The target was the C-terminal cupin domain of a bacterial type II phosphomannose isomerase.

Target sequence: MSSSHEDRPWGSFDVLVDASHTKVKRLTVNPGQRLSLQSHKLRDEHWVVVAGTAEVTLDDETLVLSYGQHVYVRRGAKHRIACKGDSQLEIIEVQTGDGFPEEDIVRYSDDYHRAG

Starting minibinder, 94 residues: NKIEKRLKKLEKRINKIRDEVDDLLDNGKLTKEDEEYVKEVIVPLANVIGEVAQEVKKTKSKKMAKKILDVLKILINLAEKMIKEVEEKIKKRQ

Every structure and effect described here came from computational prediction, not from measurement.

## Mutant 1: Leu78Gln

The binder was altered by Leu78Gln, in helix 3, and its predicted grip on the target loosened. Leucine had packed against the target's His70. Glutamine kept that contact and added a hydrogen bond to the same histidine. A polar amide must shed water to enter an interface, and the new bond probably did not repay that cost.

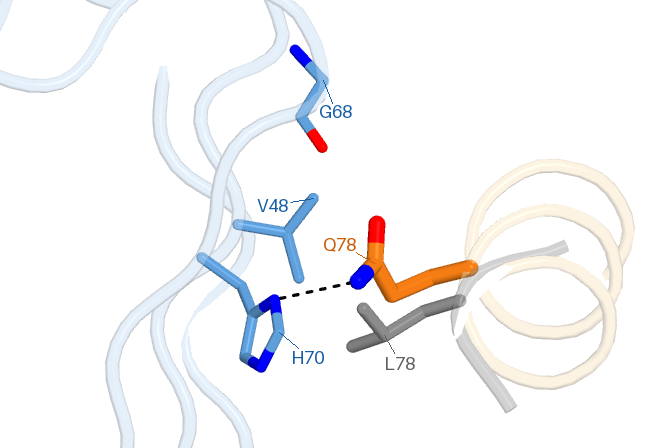
Leu78Gln, with the old side chain in gray, the new one in orange, and target Val48, Gly68 and His70 in blue. The close-ups each come from a single predicted structure, whose polar contacts are dashed; some don't hold up in repeat predictions, and the text doesn't count them.

## Mutant 2: Leu45Glu and Glu55Asp

Introducing Leu45Glu and Glu55Asp into helix 2 lowered the binder's predicted affinity. Leu45 had only grazed the target's His46, while Glu55 had rested on its Val17. The mutant could not be placed reliably on the target, so its contacts were unknown. Either the new charge at 45 or the shorter reach at 55 could have been responsible.

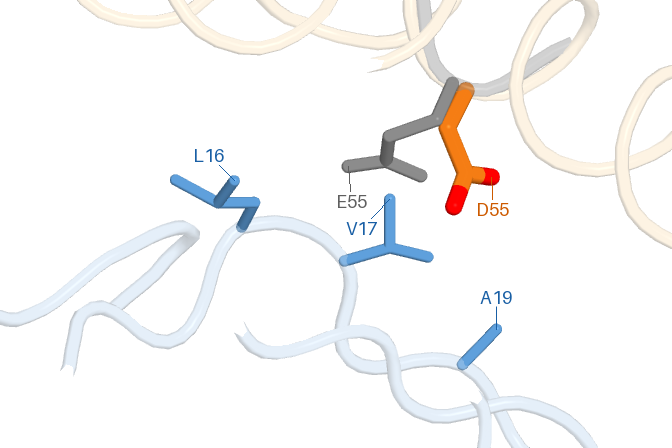
Glu55Asp beside target Leu16, Val17 and Ala19.

## Mutant 3: Val41Ala and Leu45Met

The mutant carrying Val41Ala and Leu45Met was predicted to be far better able to bind. Alanine kept valine's contact with the target's Tyr72. One turn along helix 2, methionine settled against target His46 and Val94, where leucine had merely brushed the histidine. Its flexible, unbranched chain plausibly reached the target's strands more easily, although neither replacement was tested alone. Both entered the working design.

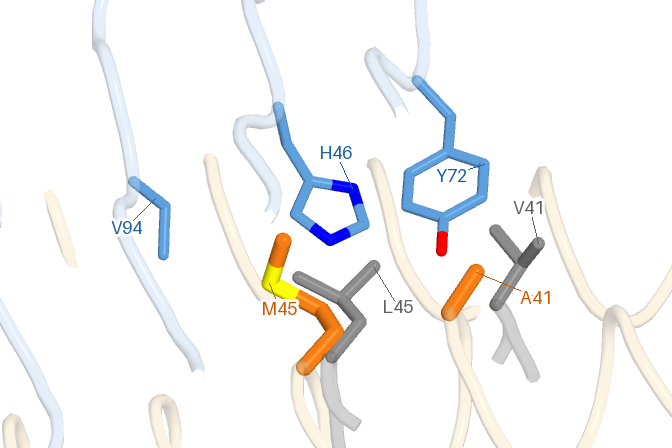
Val41Ala and Leu45Met with target His46, Tyr72 and Val94.

## Mutant 4: Lys81Leu

For Lys81Leu, in helix 3, the computed effect on binding was favorable. Lysine had touched the target's His70 and hydrogen-bonded to the backbone of its Gly68. Leucine gave up the bond but stayed against the histidine. Elsewhere, binder Glu85 gained a hydrogen bond to His70, and binder Glu55 met target Met1. A compact nonpolar side chain seemed to suit this spot beside the ring, and Leu81 was carried forward.

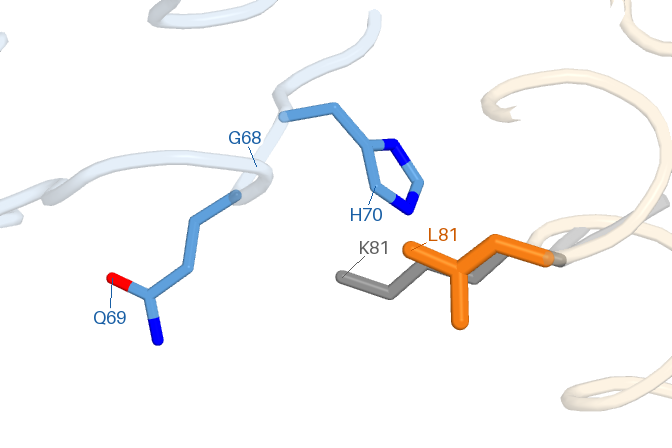
Lys81Leu beside target Gly68, Gln69 and His70.

## Mutant 5: Leu78Val

The Leu78Val mutant was modelled as binding less tightly than the working design. Valine still touched the target's Val48 and His70, and binder Ile74 gained a contact with that Val48. However, binder Met45, Ile74 and Leu81 parted from target Val94, Ile92 and His70, respectively. The shorter, beta-branched side chain may have changed how both helices sat.

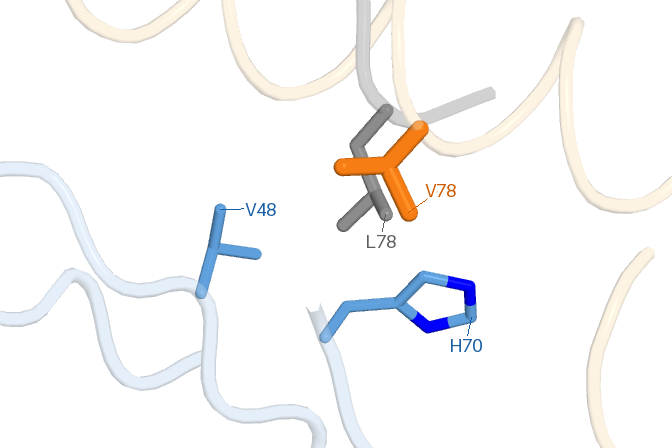
Leu78Val with target Val48 and His70.

## Mutant 6: Ala41Val and Met45Leu

Ala41Val and Met45Leu restored two of the binder's starting residues, and its predicted grip loosened greatly. Ala41 had lain against target Tyr72, and Met45 against target His46 and Val94. Without them, no dependable bound arrangement emerged. The reversal showed that the pair still mattered with Leu81 present, but it did not separate their contributions.

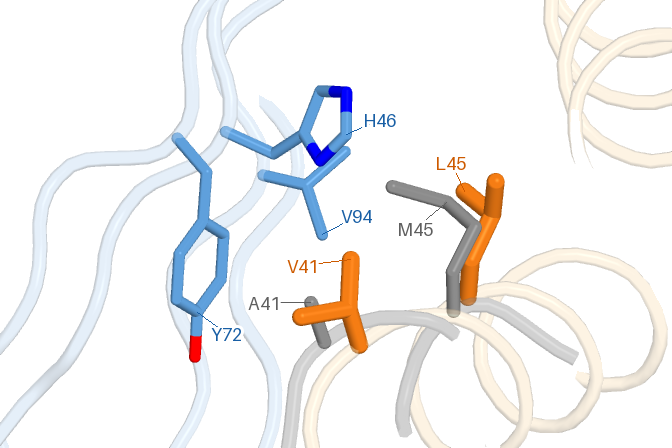
Ala41Val and Met45Leu near target His46, Tyr72 and Val94.

## Mutant 7: Leu81Tyr

Introducing Leu81Tyr sharply lowered the binder's computed affinity. Tyrosine stayed on the target's His70, but binder Glu85 lost its hydrogen bond to that residue, and target Val48 now touched binder Ile74 instead of Leu78. The bulky aromatic ring probably crowded the side chains gathered around the histidine.

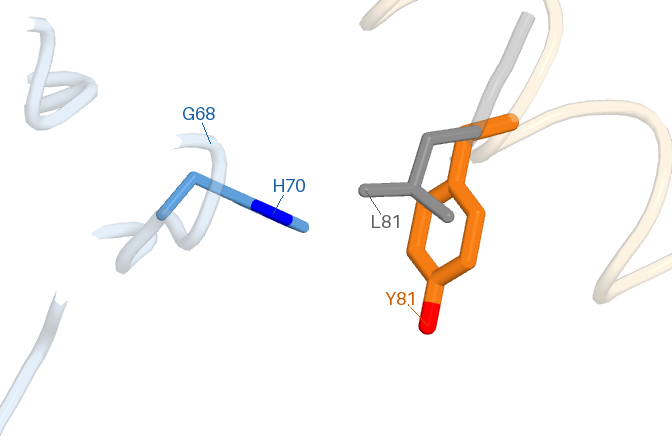
Leu81Tyr beside target Gly68 and His70.

## Mutant 8: Glu85Lys

The Glu85Lys replacement was expected to leave the binder much less able to bind. Glutamate had hydrogen-bonded to the target's His70, whereas lysine found no lasting partner. Binder Glu55, Met64 and Ile74 also lost target Met1, Ser3 and Ile92, respectively, though Ile74 gained target Val48. A carboxylate can accept a hydrogen bond and a charged lysine cannot, which suggested that an acceptor or a negative charge was useful here.

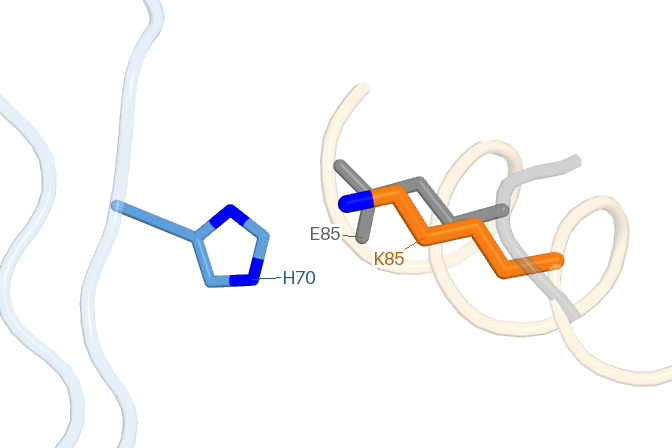
Glu85Lys with target His70.

## Mutant 9: Tyr37Asp and Ile74Phe

The combined effect of Tyr37Asp in helix 2 and Ile74Phe in helix 3 was strongly unfavorable for predicted binding. Aspartate lost the contact that tyrosine had made with target Tyr72. Isoleucine had spanned target Val50 and Ile92, but phenylalanine kept only Val50. Binder Pro44, Met45 and Glu55 also came away from target Thr96, Val94 and Met1. Packing had thinned along both helices, so neither replacement could be singled out.

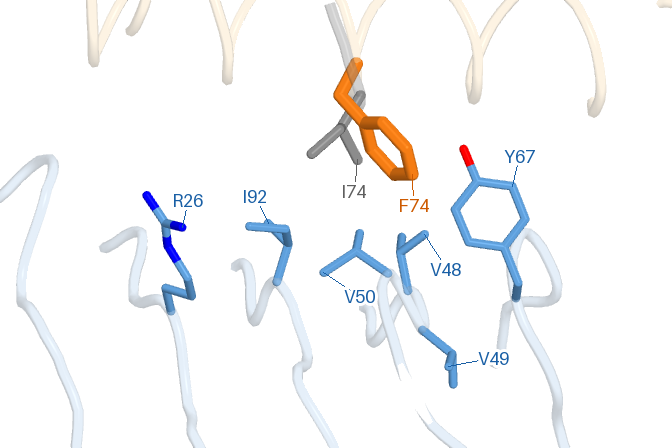
Ile74Phe among target Val48, Val50, Tyr67 and Ile92.

## Mutant 10: Pro44Ala and Ile74Phe

With Pro44Ala and Ile74Phe, the binder was predicted to bind far less tightly than the working design. Alanine preserved proline's contact with target Thr96. Phenylalanine kept target Val50 and Ile92 this time and added the target's Val48 and Tyr67, while binder Glu55 lost target Met1. These contacts did not explain so large a decline: touching more residues need not mean fitting them better.

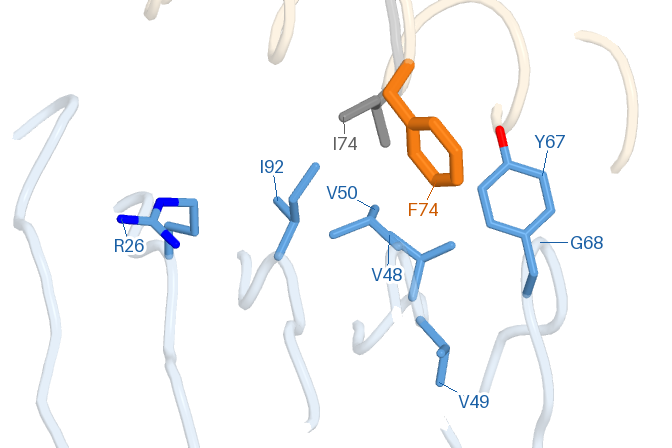
Ile74Phe near target Val48, Val50, Tyr67, Gly68 and Ile92.

## Mutant 11: Tyr37Leu and Ala41Ile

The binder was altered by Tyr37Leu and Ala41Ile, and its modelled grip became much weaker. Both original residues had leaned on the target's Tyr72, but of the new pair only Ile41 did. Binder Pro44, Met45 and Glu55 lost target Thr96, Val94 and Met1, although binder Ile68 gained target Leu16. Removing the ring at 37, adding bulk at 41, or both may have unseated helix 2.

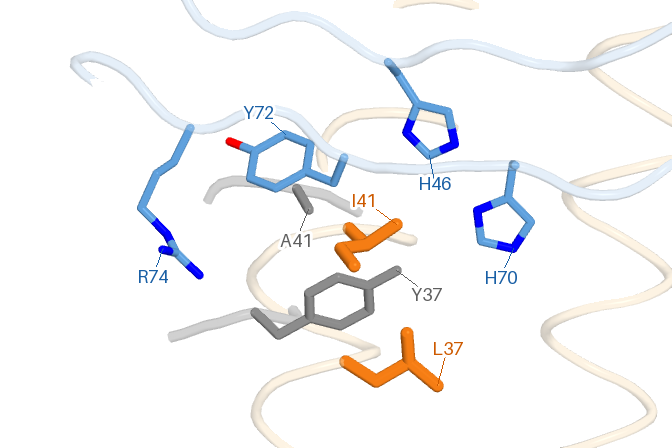
Tyr37Leu and Ala41Ile with target His46, His70, Tyr72 and Arg74.

## Mutant 12: Val71Met

Introducing Val71Met into helix 3 reduced the binder's expected affinity. Valine had sat against target Leu16 and Ile92. Methionine kept Leu16 but exchanged Ile92 for target Val24, and binder Glu55 and Met64 lost their contacts near the target's N terminus. This nonpolar patch appeared to suit the compact side chain better than the long one.

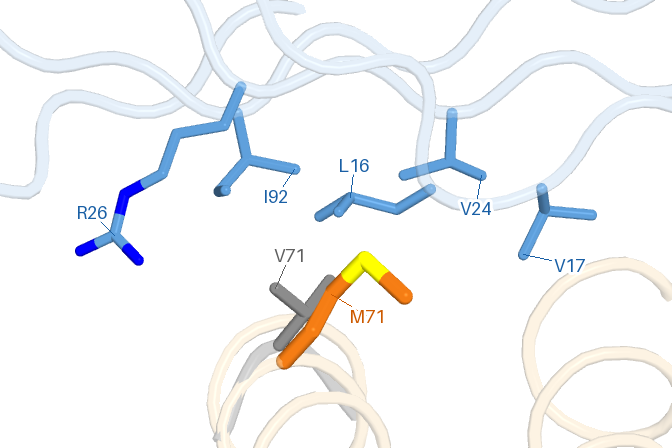
Val71Met among target Leu16, Val24 and Ile92.

## Mutant 13: Leu78Tyr

The Leu78Tyr mutant was predicted to be less able to bind. Tyrosine retained target Val48 and His70 and reached target His46, adding both packing and a hydrogen bond. Binder Ile74 picked up target Val48, but binder Leu81 lost His70. The larger ring may have won its new contacts at its neighbor's expense.

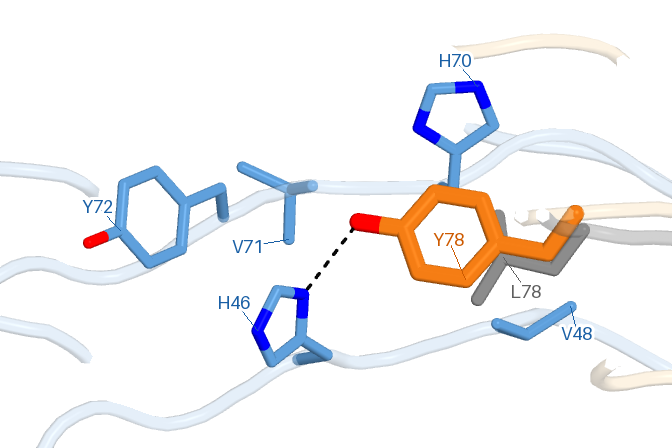
Leu78Tyr beside target His46, Val48 and His70.

## Mutant 14: Val48Leu

For Val48Leu, in the binder's helix 2, the computed effect on binding was highly unfavorable. The binder's valine had fitted against target Thr22 and Val94. With leucine, the position of the binder was too uncertain for contacts to be read. One possible explanation was that the helix ran too close to these strands to accept a larger side chain.

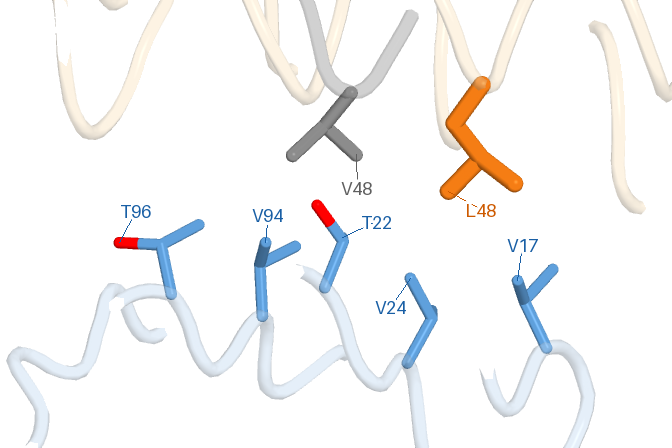
Binder Val48Leu near target Thr22, Val24, Val94 and Thr96.

## Mutant 15: Glu40Phe and Ile74Phe

The mutant with Glu40Phe and Ile74Phe was modelled as binding much less tightly than the working design. Binder position 40 kept its backbone hydrogen bond to target Tyr72 but lost its salt bridge to target Arg74. Binder Phe74 retained target Val50 and Ile92 and added Tyr67. All three mutants containing Ile74Phe had fared very poorly, which cast suspicion on that ring, but each carried a second replacement that could have done the harm.

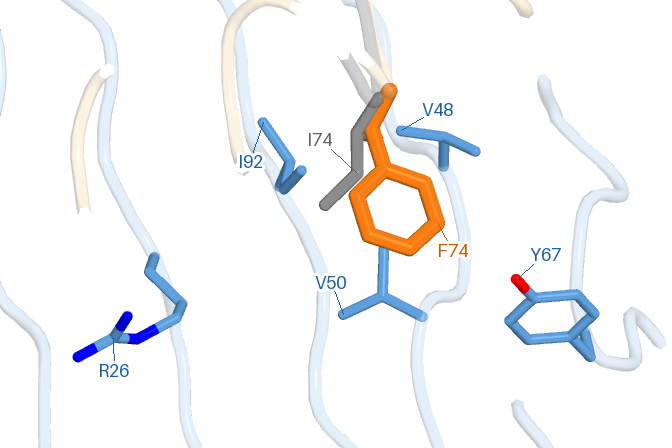
Ile74Phe with target Val50, Tyr67 and Ile92.

## Mutant 16: Val48Ala

The binder was altered by Val48Ala, and its predicted grip tightened. Alanine kept target Thr22 but no longer reached Val94, and binder Pro44 left target Thr96. In exchange, binder Glu51 packed against target Ala19 and hydrogen-bonded to both the backbone and side chain of target His21. The smaller residue probably let helix 2 settle toward this loop, consistent with leucine's poor showing at the same position. Ala48 joined the working design.

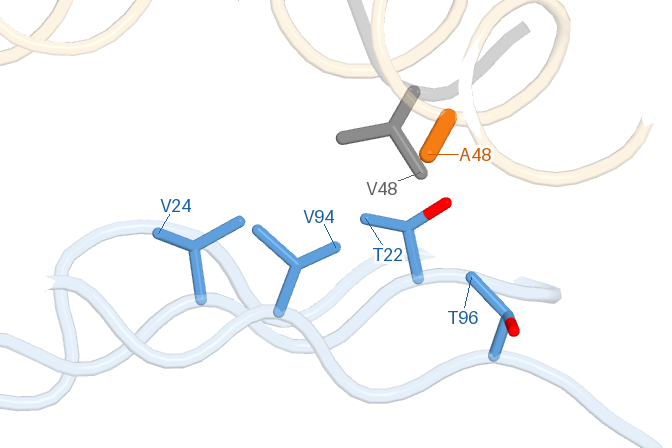
Binder Val48Ala beside target Thr22, Val24, Val94 and Thr96.

## Mutant 17: Lys66Arg

Introducing Lys66Arg into helix 3 left the binder's predicted affinity about the same. Neither side chain made a persistent contact with the target, and both carried a positive charge, so the interface presumably felt little difference. The working design kept lysine.

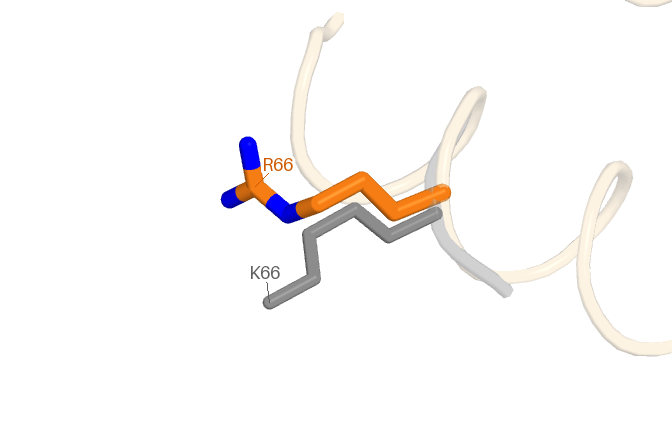
Lys66Arg, with no target residue near enough to be drawn.

## Mutant 18: Leu78Asp and Leu81Glu

Together, Leu78Asp and Leu81Glu were expected to leave the binder far less able to bind. Asp78 still touched target Val48 and His70 and added a hydrogen bond to the histidine, but Glu81 lost leucine's hold on that ring. Binder Met45, Val71 and Ile74 also separated from target Val94, Leu16 and Ile92. Two carboxylates were probably costly to bury, and they may have repelled each other and binder Glu85. Neither was kept.

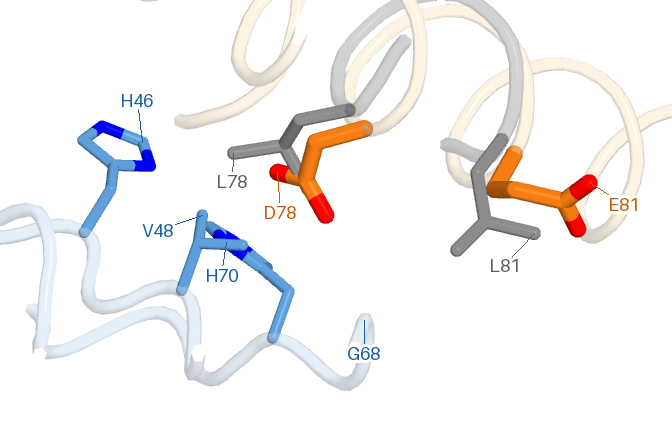
Leu78Asp and Leu81Glu near target His46, Val48, Gly68 and His70.

## The final design

The best design was mutant 16, which combined Val41Ala, Leu45Met, Val48Ala and Lys81Leu. It was predicted to bind far better than the starting design, and its interface was modelled with confidence.

Final sequence: NKIEKRLKKLEKRINKIRDEVDDLLDNGKLTKEDEEYVKEAIVPMANAIGEVAQEVKKTKSKKMAKKILDVLKILINLAELMIKEVEEKIKKRQ

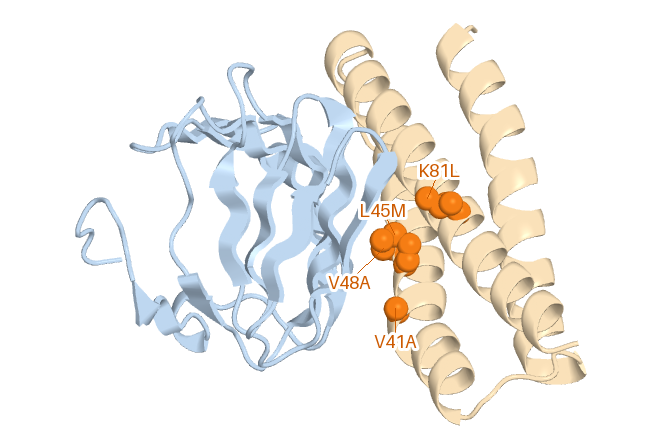
The final complex, with the target in pale blue, the binder in pale orange and the side chains that differ from the start as orange spheres.

## What the predictions favored

Along the binder's helix 2, the predictions favored small residues on either side of a long, flexible one. Ala41 on target Tyr72 and Met45 on target His46 and Val94 were supported as a pair. At binder position 48, facing target Thr22, alanine did better than valine and leucine did far worse. Binder Glu51 supplied hydrogen bonds to target His21 and Thr22, although it was never varied.

Along helix 3, they favored medium-sized aliphatic side chains: Val71 on target Leu16 and Ile92, Leu78 on target Val48 and His70, Leu81 on His70 and, less certainly, Ile74 on target Val50 and Ile92. Binder Glu85 completed the group around His70 with a hydrogen bond.

The predictions argued against extra bulk at binder positions 48 and 71, aromatic rings at 78, 81 and possibly 74, a shorter or polar residue at 78, and lysine at 85. An added hydrogen bond never made up for losing Leu78, which suggested that this surface rewarded nonpolar side chains of fitting size, with polar contacts around them.